The target is an archaeal DUF86 domain-containing protein: MRFNMKRKDQYSRKLEFIIDKISILPDNIEENIFYIDALFYRLQVSINVAMDVIAMLCKDLGITVRDDYSNIDDLESLNIFQKDLLKHLRRLNGLRNVLVHRYNKIEEERIIQEKKNFVDNLKKFVKDVEKVINERLQLSK

The starting design is a 63-residue minibinder: QPFDKKDHEILAELDEEIVSGEASDEELEKLFEKAEAYARKKGHDFLLELINLLKEFAEVLRN

Predicted starting complex, target first:
């Protein structure tokens, strides 16, 4: 079945949401407690939308949608993504549990220290997914 | 402190309802209205910003 333009728009809106929510995070946030909460919630919603995009990709590629880790594993077996991306997605998915529940101070400081890495991995995810969607939409069967 | 325990509990409840997907659109709308009313009564503009972030999140997941 060919992708229709509505489905491509659904992907684009979700990918744009991710970019928008991670693009305005301040570089230096340890001095402002509001920026820490903003960082954590923006990462949290971005990761959740990324996992939803993964589930959408599974469905559109004919893979049964399961839990998030299983969906990542199934996409890995297709060899359509860069190898390091899937490792980063698993780490981002694991971060989600820390962000959703009340977290301890040590975990918060680790997340703040690795903020740039998490943001860069989400940007790479968006870029790689856009590539896959564009190829599949044009070659849809 | 800028966010107290109740502020975090409200945000966590909204997040849990969004992610679970069990609440109807109407039920979720009522939860957002209650959270916004609480934040406005408290005069907590940053809490309102995070509630709005969660509204955008819910909208993108449900559409």
């Amino acid at each position: 079945m060919r992708f229709n333009m509505k489905r491509k728009d659904q992907y684009s809106r979700k990918l744009e949401f991710i970019i928008d929510k991670i693009s305005i995070l301040p570089d230096n946030i340890e001095e402002n407690i509001f920026y820490i909460d903003a960082l954590f919630y923006r990462l949290q919603v971005s990761i959740n939308v990324a996992m939803d995009v993964i589930a959408m990709l599974c469905k559109d590629l004919g893979i049964t949608v399961r839990d998030d880790y299983s969906n990542i594993d199934d996409l890995e077996s297709l060899n359509i993504f860069q190898k390091d991306l899937l490792k980063h997605l698993r780490r981002l998915n694991g971060l989600r549990n820390v962000l959703v529940h009340r977290y301890n101070k040590i975990e918060e400081e680790r997340i703040i220290q690795e903020k740039k890495n998490f943001v860069d991995n989400l940007k790479k995810f968006v870029k790689d997914v856009e590539k896959v969607i564009n190829e599949r939409l044009q070659l849809s069967k | 402190q800028p966010f107290d325990k109740k502020d975090h509990e409200i945000l966590a409840e909204l997040d849990e309802e969004i992610v679970s997907g069990e609440a109807s659109d109407e039920e979720l709308e009522k939860l957002f209205e209650k959270a916004e009313a609480y934040a406005r009564k408290k005069g907590h503009d940053f809490l309102l910003e995070l509630i709005n972030l969660l509204k955008e999140f819910a909208e993108v997941l449900r559409n």

The site is largely helical, with target F17, Y41, V45 and V49 forming a hydrophobic surface among polar residues such as K21, Q44, N48 and D52. The binder lays helix 3 along it, with helix 1 and the N-terminal loop alongside. All structures and outcomes here are computed predictions, and no binding was measured. Replacement positions always refer to the binder, and the parent sequence is the best design so far.

## Variant 1: positions 11, 46, 53, 56

L to V at position 11, F to Y at 46, L to I at 53 and E to P at 56 give a large predicted loss. The binder can no longer be placed reliably. Proline is a plausible culprit, since it disrupts helices and cannot keep the salt bridge to target K21, but it is not tested alone.

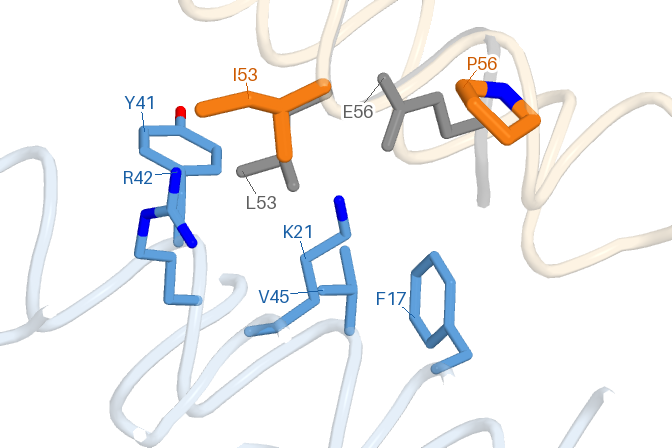
L to I at 53 and E to P at 56 on the parent's pose, with old side chains gray, new ones orange and target residues, including K21 and Y41, blue. The close-ups each come from a single predicted structure, whose polar contacts are dashed; a bond that most other predictions lack is treated as absent in the text.

## Variant 2: positions 53, 60

L to D at position 53 with V to E at 60 is expected to hurt badly. The original side chains cover target Y41, V45 and F17 between them. No convincing complex emerges, probably because carboxylates are costly to bury there.

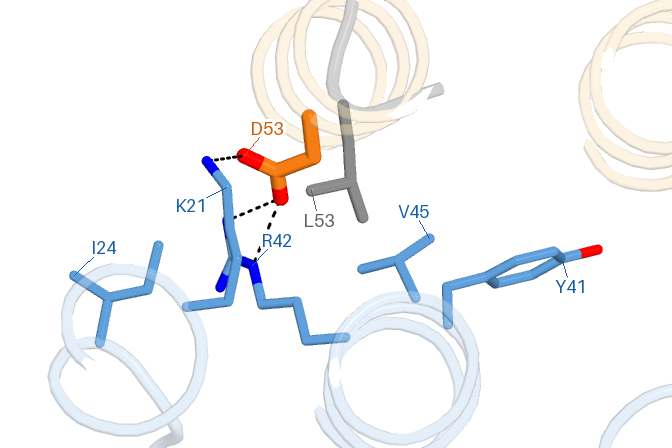
L to D at 53, beside target K21, Y41, R42 and V45.

## Variant 3: position 53

L to R at position 53 is predicted to be strongly deleterious. Leucine sits among target K21, Y41, R42 and V45, whereas arginine leaves the docking uncertain. It likely spoils the hydrophobic fit while bringing positive charge near two basic residues.

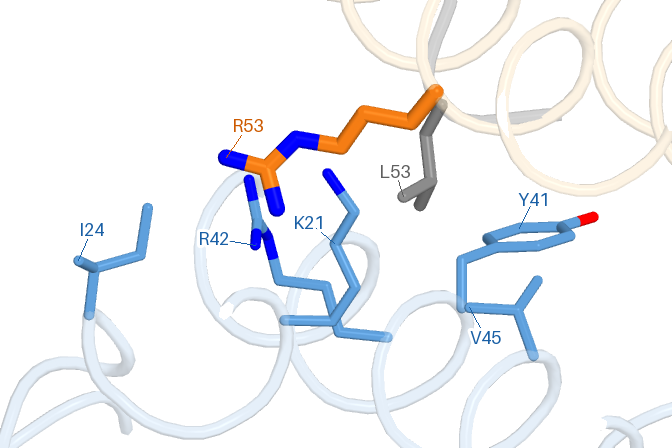
L to R at 53, overlaid on the parent's pose near target K21 and R42.

## Variant 4: positions 2, 11, 46, 57

Combining P to W at position 2, L to I at 11, F to M at 46 and F to L at 57 underperforms in silico. Binder L57 keeps target F17 and V45 but loses N48 and V49, while positions 2 and 46 also shed contacts. Reduced packing may outweigh new hydrogen bonds to target Y41 and N48.

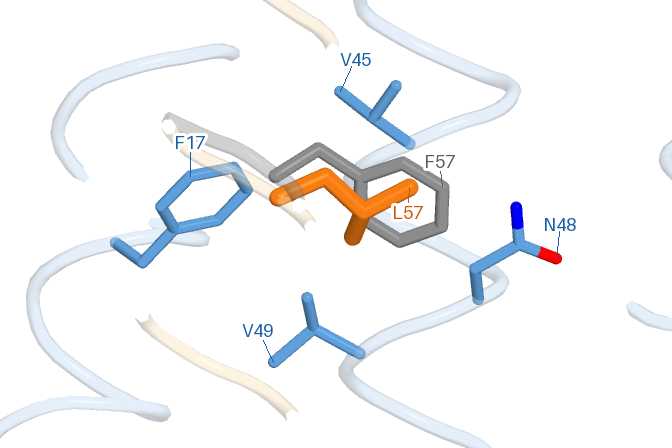
F to L at 57, with target F17, V45, N48 and V49.

## Variant 5: positions 8, 15, 53, 57

H to L at position 8, D to M at 15, L to W at 53 and F to M at 57 bring a steep predicted loss. Without a dependable pose the cause is unclear, though tryptophan may crowd the space beside target Y41.

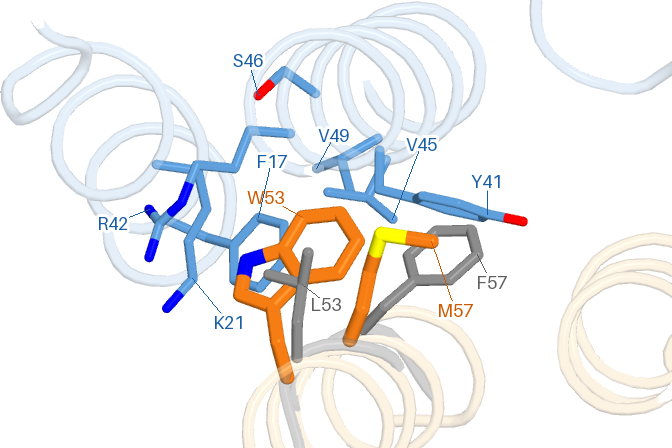
L to W at 53 and F to M at 57, on the parent's pose against target F17, Y41 and V45.

## Variant 6: positions 12, 50

A to I at position 12 with L to F at 50 is predicted to be neutral. Binder I12 reaches target V100, and binder F50 adds target D37 and A38. However, binder L53 loses target R42 and V45, so the effects may cancel. Neither replacement is kept.

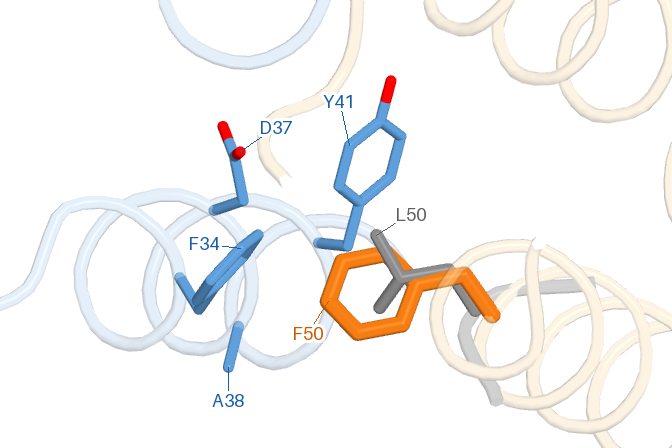
L to F at 50, near target D37, A38 and Y41.

## Variant 7: positions 2, 5, 8, 57

P to Y at position 2, K to E at 5, H to F at 8 and F to Y at 57 are together expected to hurt. Binder E5 gains a salt bridge to target R102, and binder Y57 a hydrogen bond to target N48. The hydrogen bond to target Q44 disappears, but the contacts do not clearly explain the result.

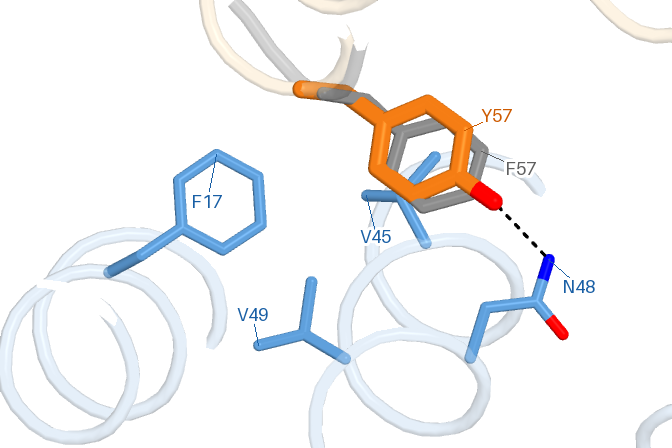
F to Y at 57, among target F17, V45, N48 and V49.

## Variant 8: positions 2, 50, 57, 61

With P to V at position 2, L to A at 50, F to L at 57 and L to F at 61, the binder underperforms severely in silico. Position 50 lets go of target Y41, and position 57 of target F17 and V49. Wider contacts from binder F61 apparently cannot compensate for smaller side chains along helix 3.

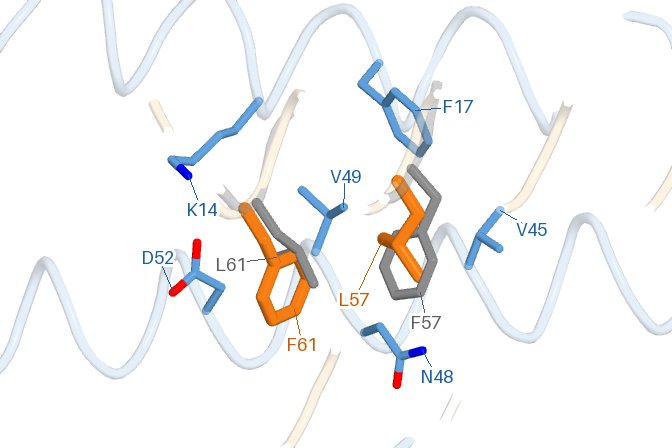
F to L at 57 and L to F at 61, with target F17, V49 and D52.

## Variant 9: position 60

V to L at position 60 gives a predicted loss. Leucine keeps target K14 and F17 and adds R13 and V49, but binder F57 loses target F17. The longer side chain may be displacing its neighbor.

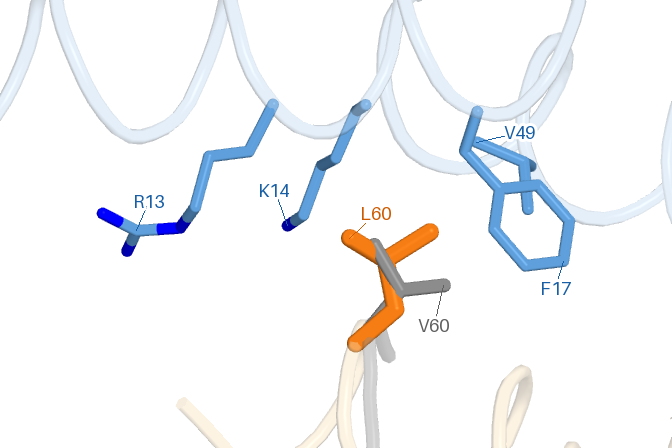
V to L at 60, beside target R13, K14, F17 and V49.

## Variant 10: positions 46, 61

F to W at position 46 with L to M at 61 outperforms the start in silico and becomes the parent sequence. Binder W46 trades target A38 for Y35, binder M61 adds target V49, and binder H8 gains a hydrogen bond to target Y41. Flexible methionine may reach the hydrophobic surface more easily, though either replacement could be responsible.

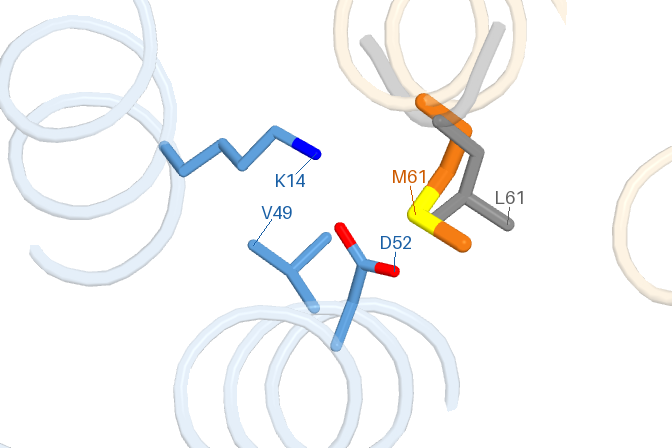
L to M at 61, near target V49 and D52.

## Variant 11: position 46

W to Y at position 46 is expected to make little difference, and is not kept. Tyrosine stays against target F34 and exchanges packing with Y35 for a hydrogen bond to target N32, suggesting a tolerant position.

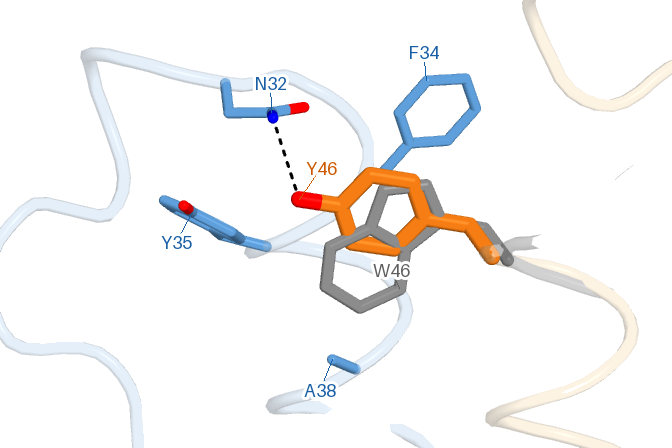
W to Y at 46, with target N32, F34 and Y35.

## Variant 12: positions 3, 8, 53, 63

F to L at position 3, H to N at 8, L to Q at 53 and N to F at 63 are predicted to be highly deleterious together. Binder Q53 only grazes target Y41, and position 8 loses its hydrogen bond to that residue. New packing at position 63 does not rescue the variant, consistent with a need for leucine's hydrophobic fit at 53.

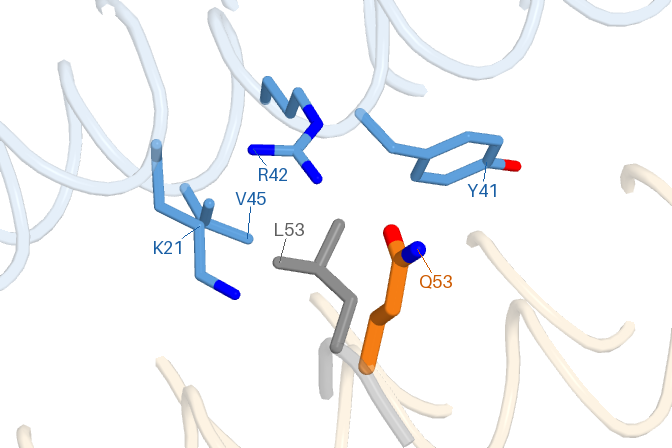
L to Q at 53, beside target K21, Y41, R42 and V45.

## Variant 13: positions 3, 11, 56, 60

F to N at position 3, L to F at 11, E to Q at 56 and V to W at 60 produce a large predicted loss. No reliable binding mode remains. Since leucine is already unfavorable at 60, tryptophan may be too bulky beside target F17.

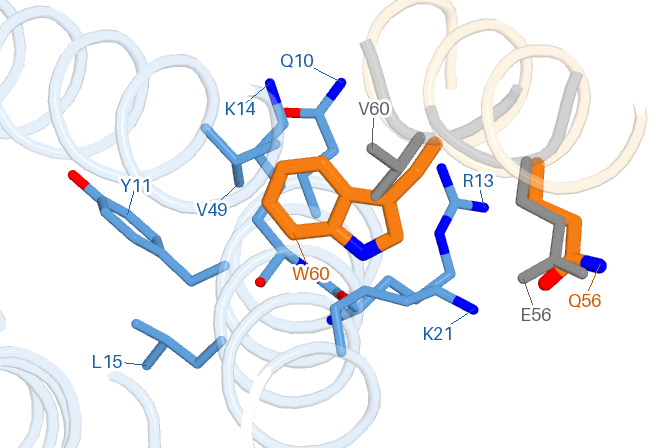
V to W at 60 and E to Q at 56, on the parent's pose near target R13, K14 and K21.

## Variant 14: position 54

L to F at position 54 is predicted to be beneficial and joins the parent sequence. On helix 3, leucine only brushes target V45, whereas phenylalanine rests against both V45 and Y41. The ring probably fills spare room over this hydrophobic patch. Binder V60 also gains a backbone hydrogen bond to target K14.

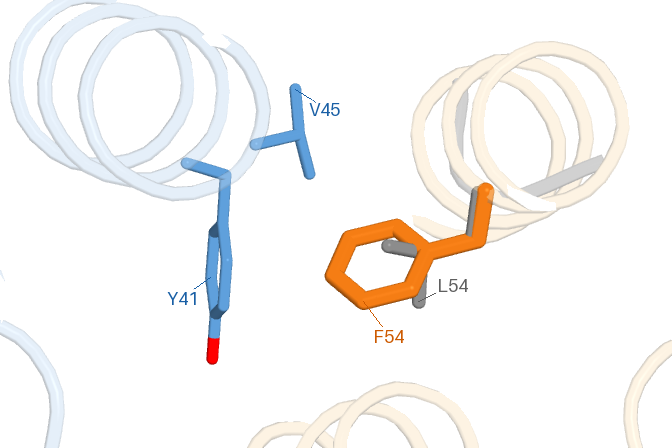
L to F at 54, against target Y41 and V45.

## Variant 15: position 60

V to I at position 60 is neutral in silico, so valine stays. Isoleucine holds target R13, K14 and F17 but loses V49. Its valine-like branching may explain why it is tolerated where leucine is not, although the parent sequences differ.

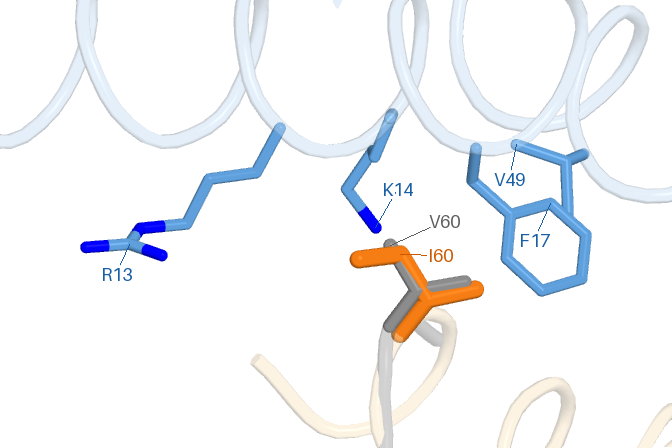
V to I at 60, with target R13, K14, F17 and V49.

## Variant 16: position 8

H to Y at position 8 brings no clear predicted change and is set aside. The hydrogen bond from this helix 1 position moves from target Y41 to D37 while packing with target Y41 and R102 persists, apparently an even trade.

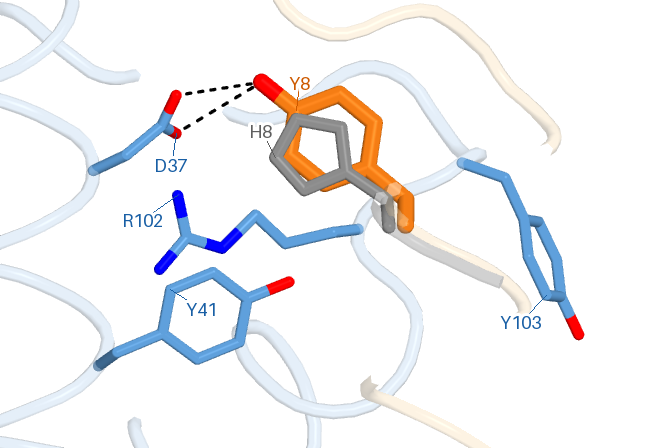
H to Y at 8, near target D37, Y41 and R102.

## Variant 17: positions 11, 19

L to K at position 11 with V to T at 19 is expected to hurt greatly. Lysine still touches target Y41 and hydrogen bonds to the target L99 backbone, while threonine meets target N48. Binder H8, however, loses target Y41, so a charge beside that ring may unsettle the local packing.

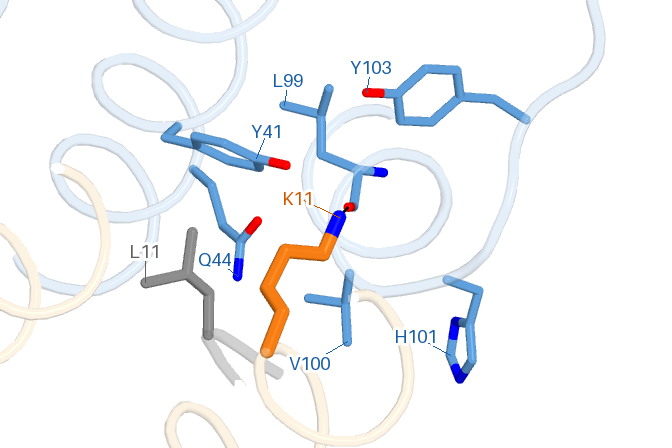
L to K at 11, beside target Y41 and L99.

## Variant 18: positions 16, 46

E to R at position 16 with W to F at 46 is predicted to be neutral, and the parent sequence stands. Position 16 makes no lasting contact either way, and binder F46 returns to target F34 and A38. This hints that methionine at 61 matters more in variant 10.

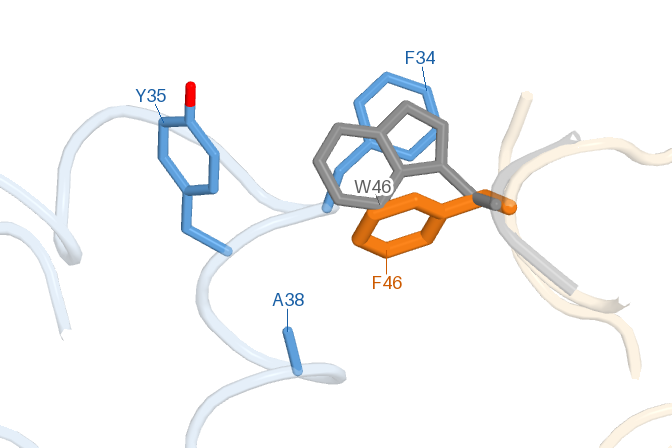
W to F at 46, with target F34, Y35 and A38.

## Variant 19: positions 3, 15, 46, 56

F to L at position 3, D to Y at 15, W to L at 46 and E to G at 56 yield a predicted gain, and all are kept. Binder Y15 lies against target Q44, N48 and V100, retaining the hydrogen bond to N48, and binder L3 trades target F34 for Y41. This packing may outweigh reduced contact at 46 and the lost salt bridge to target K21, but no replacement is isolated.

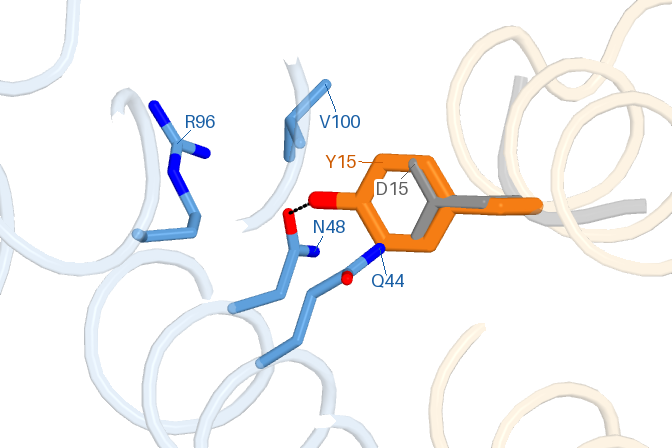
D to Y at 15, among target Q44, N48, R96 and V100.

## The resulting design

Variant 19 is the best overall and far outperforms the start in silico: QPLDKKDHEILAELYEEIVSGEASDEELEKLFEKAEAYARKKGHDLLLELINLFKGFAEVMRN

It differs from the start by L3, Y15, L46, F54, G56 and M61, and its interface is modelled with confidence.

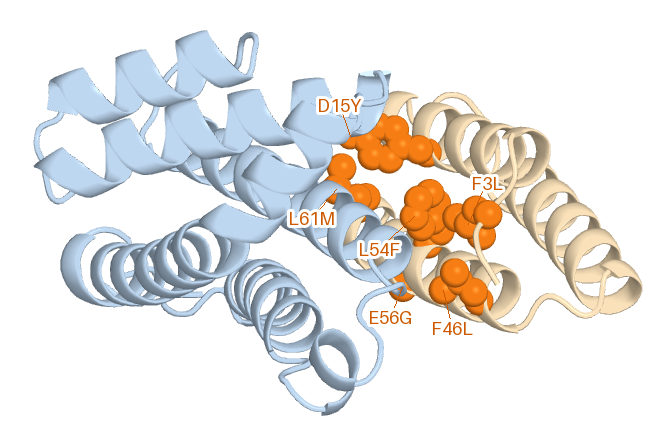
The final complex, with the target pale blue, the binder pale orange and side chains changed from the start as orange spheres.

## What this target wants

The predictions favor a hydrophobic face on helix 3, with binder L50, L53, F54, F57, V60 and M61 covering target F17, Y41, V45 and V49. Single replacements give the firmest guidance: leucine over arginine at 53, phenylalanine over leucine at 54, and valine or isoleucine at 60. Support for phenylalanine at 57 and methionine at 61 comes only from combinations.

On helix 1, the favored designs have leucine at 11 against target Y41, a hydrogen-bonding ring at 8 and, more tentatively, tyrosine at 15. Position 46 accepts several side chains, and the salt bridge from 56 appears dispensable.

The predictions argue against polar or charged residues at 53, longer side chains at 60 and, less directly, lysine at 11, smaller residues at 50 and 57, and proline within helix 3.